The starting design is a nanobody (VHH) that finds no well-defined position on its target, a NUDIX domain-containing protein from Bacillota. None of these binders has been made or assayed, and all structures and binding effects are predictions.

Target sequence: MNETITFNIKLEEPLLKQDYHKINKREAVRAVILKDNKILLVHSRKGDYKFPGGGMEGDETHSQALKREVAEETGYTNIEVIKNLGRVLEEKSDEFESNCLFSMSSTYYLCRLASEETSTMNLDKYEADLDFVPVWITVEEAIQQNEALIQNIKNNSWLKRETLVLKRLKEAKA

Starting nanobody: QVQLVESGGGLVQAGGSLRLSCAASGSIVSIDSAGWYRQAPGKQRELVAAINADSFLNYADSVKGRFTLSRDNAKNTVYLQMNSLKPEDTAVYYCNVRDYGEYWGQGTQVTVSS

Backbone model:
């Protein structure tokens, strides 16, 4: 994987309004963990692949949030955060709050397993119900599976985001 | 075809608790995003609580710390736990659920007496 890649991608819905009265800003961090030409992703019963990660909590640094999310979703307890690979900014009308812009920044970090030590995962109810499982898979295979699902799961904008980032990682490898 | 069934409303004294349920049936795959709205007589419908597919929660300021939204995809159900209820919480509560489309419940009355 090209260690110098940096991306800054904006995903916004078509015909986005320009005069929202409120912005709901959210911040998430996501881990890119590579080993032996495979990437560590989280697979759900729906068949999709996602980067380990999630929203910031409390006063966490990005590194603290990454380590917590990776441990919770994959069980790996020892990662090193190497560098920022890029960011995806998603903007759309808020699903629930009228006249409100939803704006989420997902920052992707190159990480490395410092050891293969694992502990019990700590999935929330939604994740457990969808049988979230950590999987080592090639970037190419993950893209293929996610693209097949995008046609069938319409209310899944994170699937488009995750697949776009996987494609950028594939391009950097060439 | 998705149908939402709301339950758990009713009459409760101030300071009490209620748990609203919104069960989705039909061809739903999963509850990816969901929310609760409320509307008191003569007032506009307002958002009470919502959760999106990345598990980000949004609560109205008037209910923070008292209300808790959760979802249970094993039962295709969204919950709103309402604690420390106040007369100002009196309203019809509506569930909104999203998967392929957007679906609304018919509403359940919550009445909080002083």
């Amino acid at each position: 994987m090209n260690e110098t890649i940096t991306f800054n991608i904006k995903l916004e819905e078509p015909l986005l309004k320009q005069d929202y009265h409120k912005i709901n800003k959210r911040e998430a961090v996501r881990a890119v963990i590579l080993k032996d030409n495979k990437i560590l992703l989280v697979h759900s019963r729906k068949g999709d692949y996602k980067f380990p990660g999630g929203g910031m909590e409390g006063d966490e640094t990005h590194s603290q949030a990454l380590k917590r999310e990776v441990a919770e979703e994959t069980g790996y307890t020892n990662i090193e955060v190497i560098k920022n690979l890029g960011r995806v900014l998603e903007e759309k009308s808020d699903e629930f709050e009228s006249n409100c812009l939803f704006s989420m920044s997902s920052t992707y970090y190159l990480c490395r397993l410092a050891s293969e030590e694992t502990s019990t995962m700590n999935l929330d109810k939604y994740e457990a119900d969808l049988d979230f499982v950590p999987v080592w898979i090639t970037v190419e295979e993950a893209i293929q599976q996610n693209e097949a699902l995008i046609q069938n799961i319409k209310n899944n904008s994170w699937l488009k985001r995750e697949t776009l980032v996987l494609k950028r990682l594939k391009e950097a490898k060439a | 075809q998705v149908q939402l069934v709301e339950s758990g409303g009713g009459l409760v004294q101030a300071g009490g608790s209620l748990r609203l349920s919104c069960a989705a049936s039909g061809s739903i795959v999963s509850i990816d995003s969901a929310g609760w709205y409320r509307q008191a007589p003569g007032k506009q419908r307002e958002l009470v609580a919502a959760i999106n597919a990345d598990s980000f929660l949004n609560y109205a300021d008037s209910v923070k710390g008292r209300f808790t939204l959760s979802r249970d995809n094993a039962k295709n159900t969204v919950y709103l736990q309402m604690n420390s209820l106040k007369p100002e919480d009196t309203a019809v509560y509506y569930c909104n659920v999203r998967d392929y489309g957007e679906y609304w419940g018919q509403g359940t009355q919550v009445t909080v007496s002083s």

Residues are numbered sequentially along each chain, not by an antibody scheme. Each mutant is made from and compared with the baseline, the best design so far.

## Phe56→Glu

This substitution trades an aromatic ring in the binder's CDR2 for a carboxylate. With the starting pose uncertain, Phe56 has no assignable partners.

The mutant is predicted to bind more weakly and is set aside. Its pose is also unresolved, so contacts cannot explain the result, though a useful hydrophobic surface may have been lost.

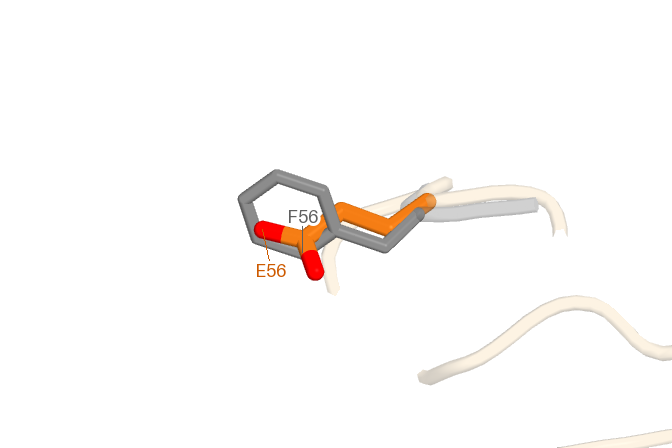
Phe56→Glu, with the old binder laid onto the new pose, the old side chain gray and the new one orange; target residues, blue in close-ups, are too distant to appear here. The close-ups each come from a single predicted structure, whose polar contacts are dashed; the text goes by what most predictions agree on, which may be fewer bonds.

## Asn52→Asp

Binder Asn52, also in CDR2 and without reliable contacts, becomes an acid of nearly the same shape.

Predicted binding is essentially unchanged, and the starting design remains the baseline. Neither version settles on the target, so the comparison says little about this position.

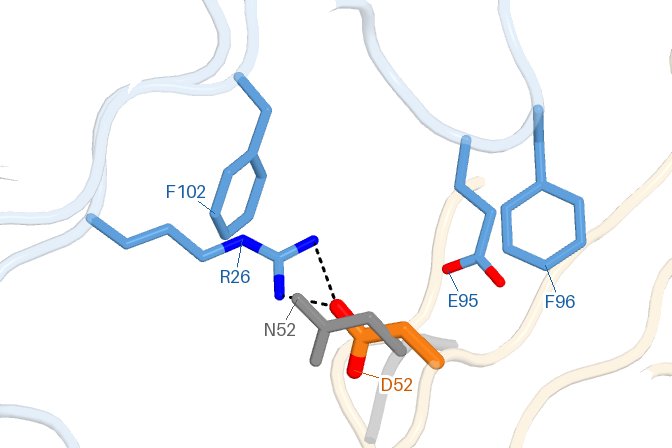
Asn52→Asp, with target Arg26, Glu95, Phe96 and Phe102.

## Asp32→Glu

In CDR1, binder Asp32 is lengthened by a methylene group and keeps its charge. Its partners in the baseline are unknown.

Weaker binding is predicted, so aspartate stays. The mutant has no dependable pose to show why the longer acid is disfavored.

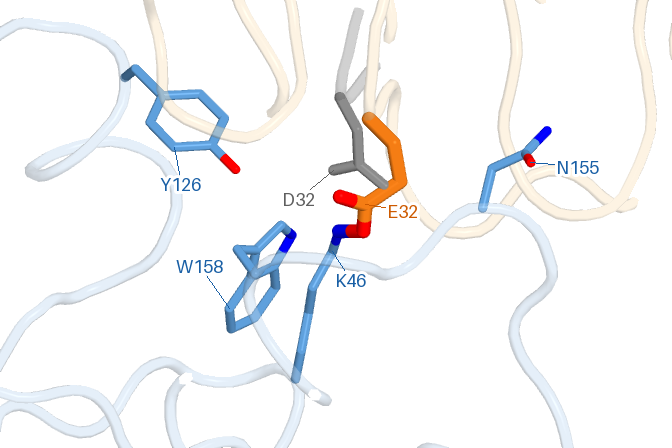
Asp32→Glu, with target Lys46, Tyr126, Asn155 and Trp158.

## Gly35→Ser

Binder Gly35, at the end of CDR1 and likewise without defined contacts, gains a small polar side chain.

This mutant is predicted to bind more weakly and is dropped. Its placement remains uncertain, but serine may crowd a position that has room only for glycine.

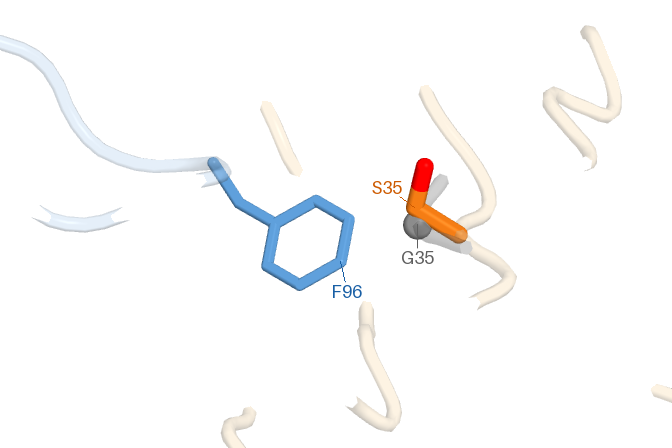
Gly35→Ser, with target Phe96.

## Tyr100→Glu

A flexible acid replaces aromatic Tyr100 in the binder's CDR3, where no contacts can yet be assigned.

The mutant is predicted to bind more tightly and becomes the baseline. It adopts a defined pose, with the backbone of Glu100 hydrogen-bonded to target Asn155. That bond does not require glutamate, so it explains the gain only in part. A negative charge may suit the neighborhood of target Lys154, although no salt bridge is seen.

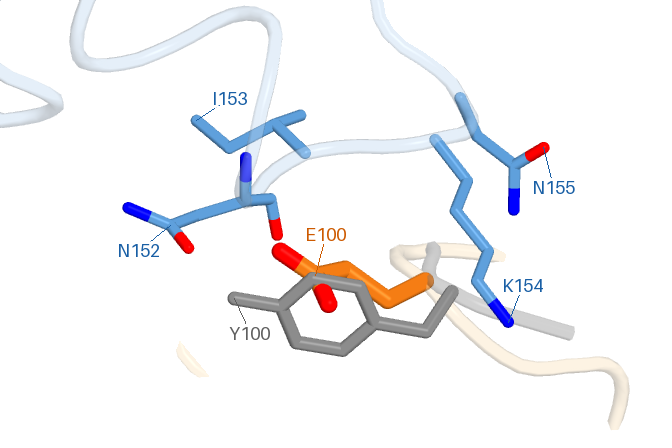
Tyr100→Glu, with target Asn152, Ile153, Lys154 and Asn155.

## Gly35→Asp

Binder Gly35, which now just grazes target Phe96, is given a charged side chain.

Predicted binding is far weaker, and glycine is retained. The defined pose disappears. Since serine was also disfavored, space here is probably limited, and a carboxylate beside a nonpolar ring may add the cost of shedding water.

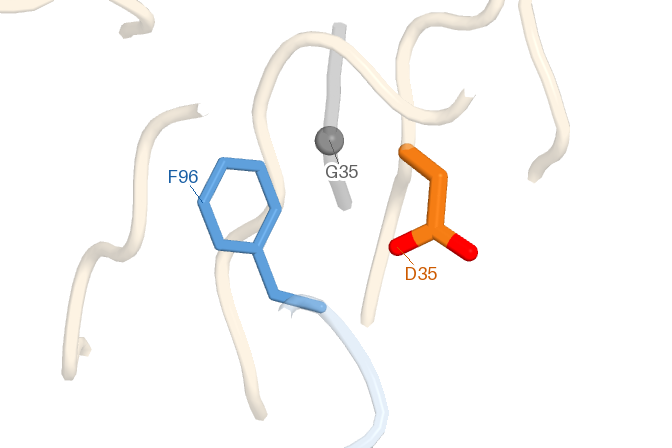
Gly35→Asp, with target Phe96.

## Ala34→Phe

The adjacent binder residue, Ala34, also makes only glancing contact with target Phe96. The substitution adds a large aromatic ring.

The mutant is predicted to bind far more tightly, and Phe34 joins Glu100 in the baseline. The new ring itself still only brushes Phe96, and the added contacts arise in CDR2. Binder Asn52 rests against target Phe96, the backbone of binder Ala53 hydrogen-bonds to target Glu95, and binder Asp54 forms a salt bridge with target Lys92. Phe34 probably acts indirectly, perhaps filling space within the nanobody and bracing CDR2.

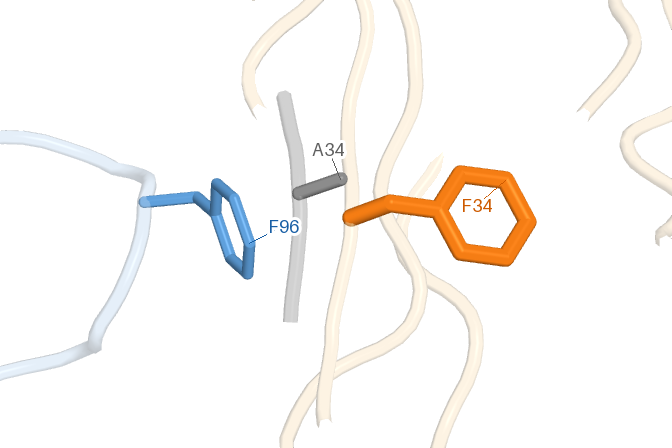
Ala34→Phe, with target Phe96.

## Asn52→Asp with Phe34 present

Aspartate again replaces binder Asn52, which now lies against target Glu95, Phe96 and Phe102.

This time the prediction is much weaker binding, and the baseline stands. No reliable pose remains. A charge that made little difference in an unplaced binder would now sit among aromatic rings and beside another acid, a setting likely to favor the neutral amide.

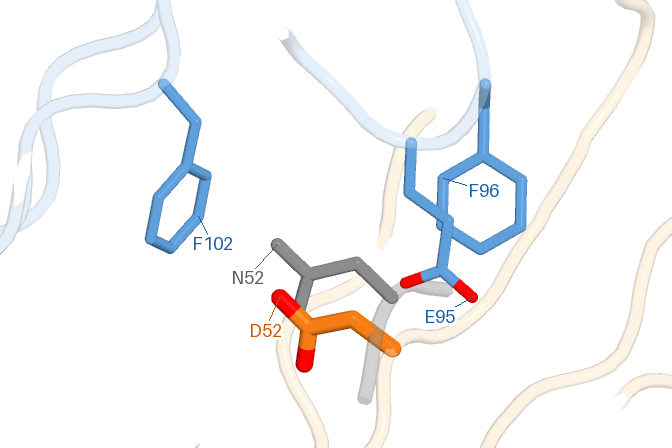
Asn52→Asp, with target Glu95, Phe96 and Phe102.

## Ala53→Ser

Binder Ala53 hydrogen-bonds to target Glu95 through its backbone. Serine adds a hydroxyl with little extra bulk.

Tighter binding is predicted, and Ser53 is carried forward. It keeps the backbone bond, adds a side-chain hydrogen bond to Glu95, and reaches target Ser157 through its backbone. There are costs: binder Asp54 loses a salt bridge to target Arg161 and comes near the similarly charged Glu95, while binder Arg98 loses its salt bridge to Glu95. The new hydrogen bonds appear to outweigh these losses.

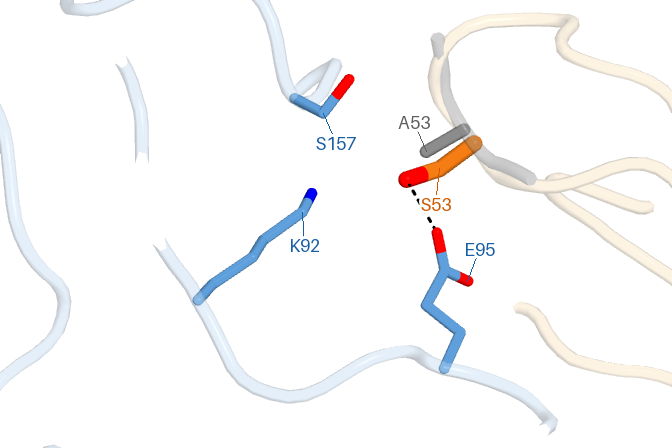
Ala53→Ser, with target Lys92, Glu95 and Ser157.

## Asn58→Arg

In CDR2, binder Asn58 hydrogen-bonds to target Glu97. Its replacement is long and positively charged.

The mutant is predicted to bind far more weakly and is discarded. Arg58 forms salt bridges with target Asp94 and Glu97 and lies against Asn24 and Phe96, but the pose shifts. Binder Arg71 meets target Tyr126, while binder Ser33 and Ser53 lose their hydrogen bonds to target Glu95. Accommodating arginine seems to pull the binder off Glu95, a loss the new charge pairs do not repay.

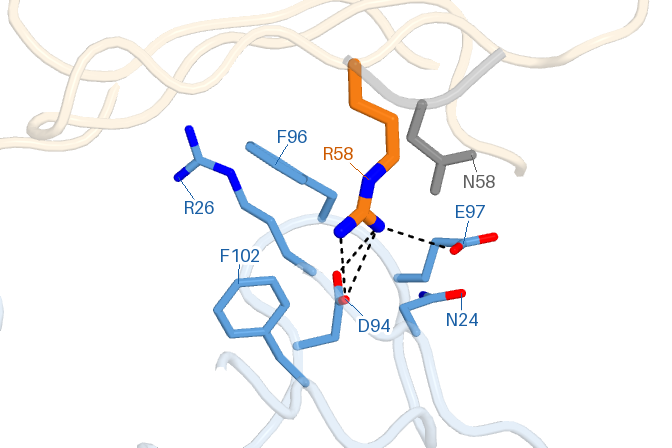
Asn58→Arg, with target Asn24, Arg26, Asp94, Phe96, Glu97 and Phe102.

## Asn52→Asp with Ser53 present

In the current baseline, binder Asn52 sits against target Phe96. Its amide is once more exchanged for a carboxylate.

Predicted binding weakens sharply, so asparagine is kept. The mutant cannot be placed reliably, again suggesting that the formed interface tolerates a negative charge poorly beside Phe96.

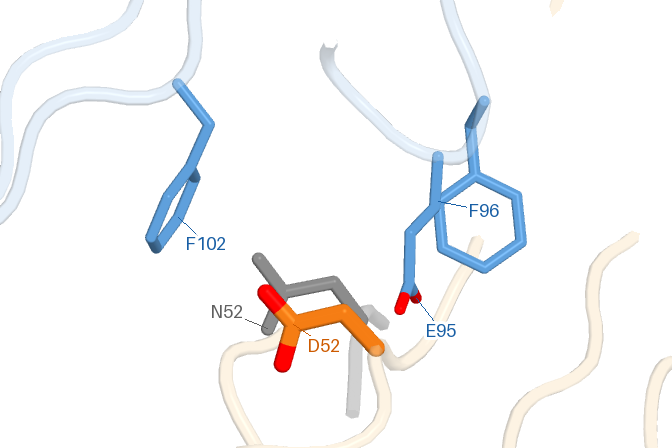
Asn52→Asp, shown with target Glu95, Phe96 and Phe102.

## Ser55→Ile

Binder Ser55 in CDR2 has no persistent contact with the target. It becomes a branched, hydrophobic isoleucine.

The mutant is predicted to bind much more weakly and is not retained. It loses the defined pose, which no direct contact of serine accounts for. Isoleucine may distort the loop between binder Asp54 and Phe56.

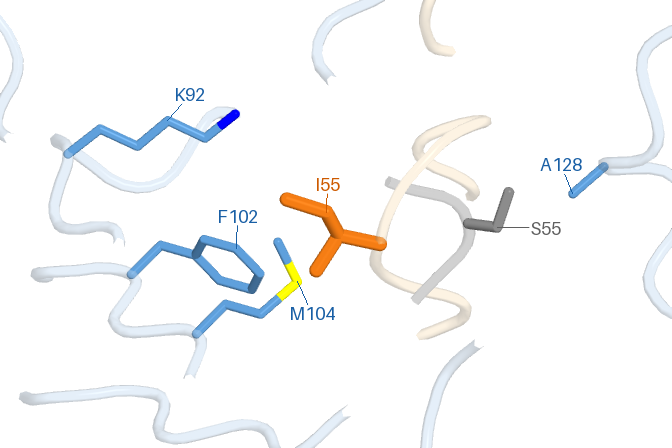
Ser55→Ile, with the mutant laid onto the baseline pose, and target Lys92, Phe102, Met104 and Ala128.

## Ser53→Gly

This substitution removes the side chain of binder Ser53, a residue hydrogen-bonded to target Glu95 and Ser157.

A large drop in predicted binding leaves the baseline as it is. The mutant has no settled pose. Alanine also lacked the hydroxyl yet supported a pose, so glycine's added flexibility probably contributes by loosening the backbone that meets Glu95.

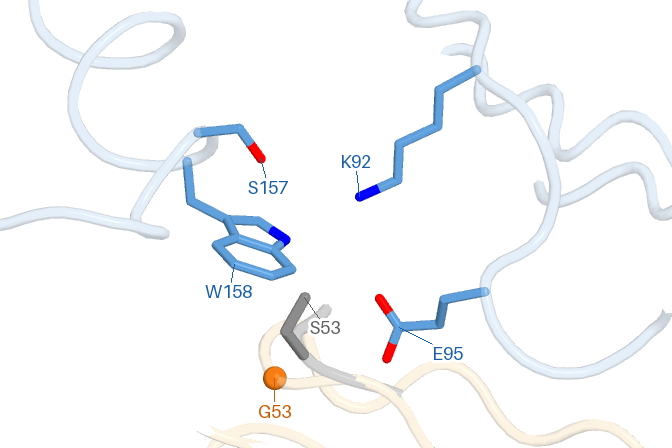
Ser53→Gly, with target Lys92, Glu95, Ser157 and Trp158.

## Ser53→His

Binder Ser53, with its bonds to target Glu95 and Ser157, is next replaced by a larger polar ring.

The histidine mutant is predicted to bind more weakly, and serine stays. His53 preserves the backbone and side-chain bonds to Glu95 and presses against it, but neither it nor binder Asp54 bonds to Ser157. Asp54 regains its salt bridge with target Arg161 and exchanges one acidic target neighbor, Glu95, for another, Glu90. The ring may be too bulky to let the loop engage Glu95 and Ser157 together.

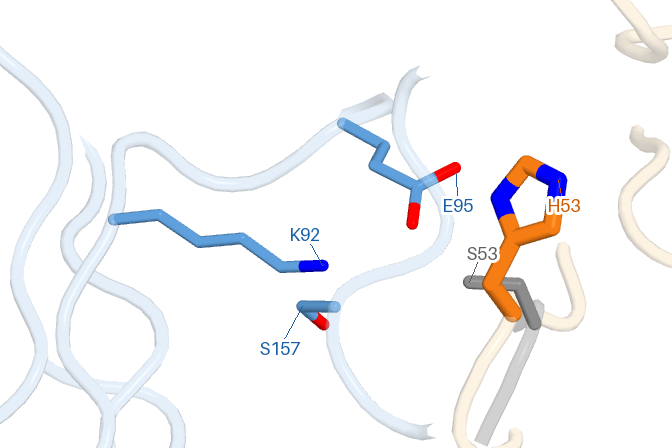
Ser53→His, with target Lys92, Glu95 and Ser157.

## Ile31→Leu

Binder Ile31 in CDR1 makes no lasting target contact. Leucine keeps its size but moves the branch point.

The prediction is weaker binding, so isoleucine remains. Leu31 has no steady partner either, but binder Asp32 gains a salt bridge with target Arg45 while binder Ser33 stops packing against target Phe96. The altered branching may reshape CDR1, giving up packing that matters more than the new charge pair.

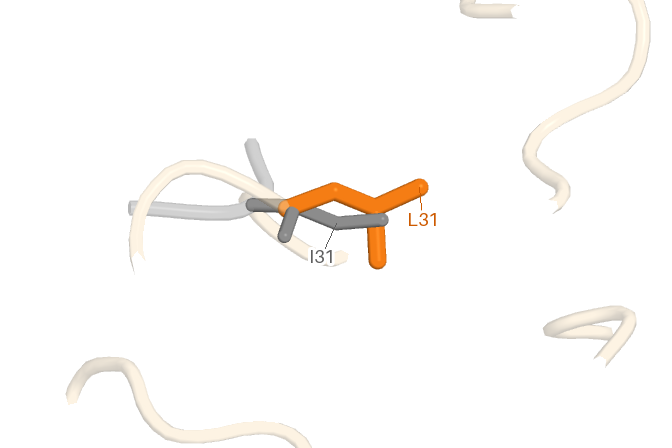
Ile31→Leu, with no target residue near enough to be drawn.

## The resulting design and its interface

The best design carries Ala34→Phe, Ala53→Ser and Tyr100→Glu. It is predicted to bind far more tightly than the starting nanobody, and its interface is modelled with moderate confidence.

Final nanobody: QVQLVESGGGLVQAGGSLRLSCAASGSIVSIDSFGWYRQAPGKQRELVAAINSDSFLNYADSVKGRFTLSRDNAKNTVYLQMNSLKPEDTAVYYCNVRDEGEYWGQGTQVTVSS

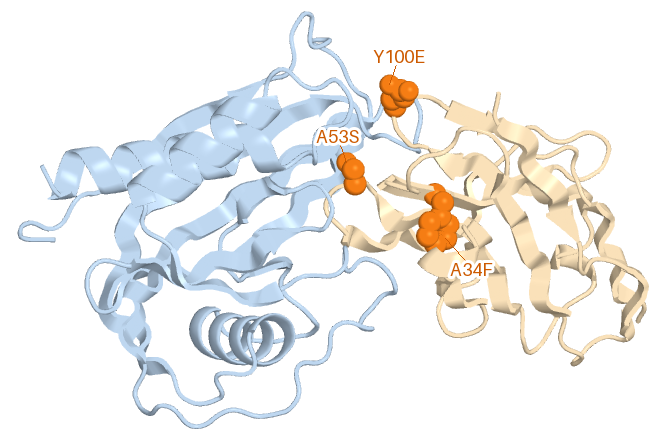
The final complex, with the target pale blue, the binder pale orange and the side chains that differ from the start as orange spheres.

The predictions favor a binder that encloses the target's Glu95–Phe96–Glu97 loop. Binder Ser33, Ala50, Asn52 and Arg98, with framework Tyr37 and Leu47, surround Phe96. Binder Ser33 and Ser53 hydrogen-bond to Glu95, Arg98 to its backbone, and Asn58 to Glu97. Alongside, binder Phe56 lies against target Arg26, Gly55, Phe102 and Met104, and binder Ile51 and Leu57 meet target Tyr126. Binder Asp32 and Asp54 pair with target Lys46 and Lys92, respectively.

On the binder, the favored side chains are phenylalanine at 34 and 56, neutral amides at 52 and 58, a small hydroxyl at 53, and glutamate over tyrosine at 100. Ile31, Asp32, Gly35 and Ser55 are preferred to the replacements tried. The predictions argue against acids beside target Phe96, against glycine or bulk at binder position 53, and against salt bridges gained at the expense of the hold on target Glu95 and Phe96.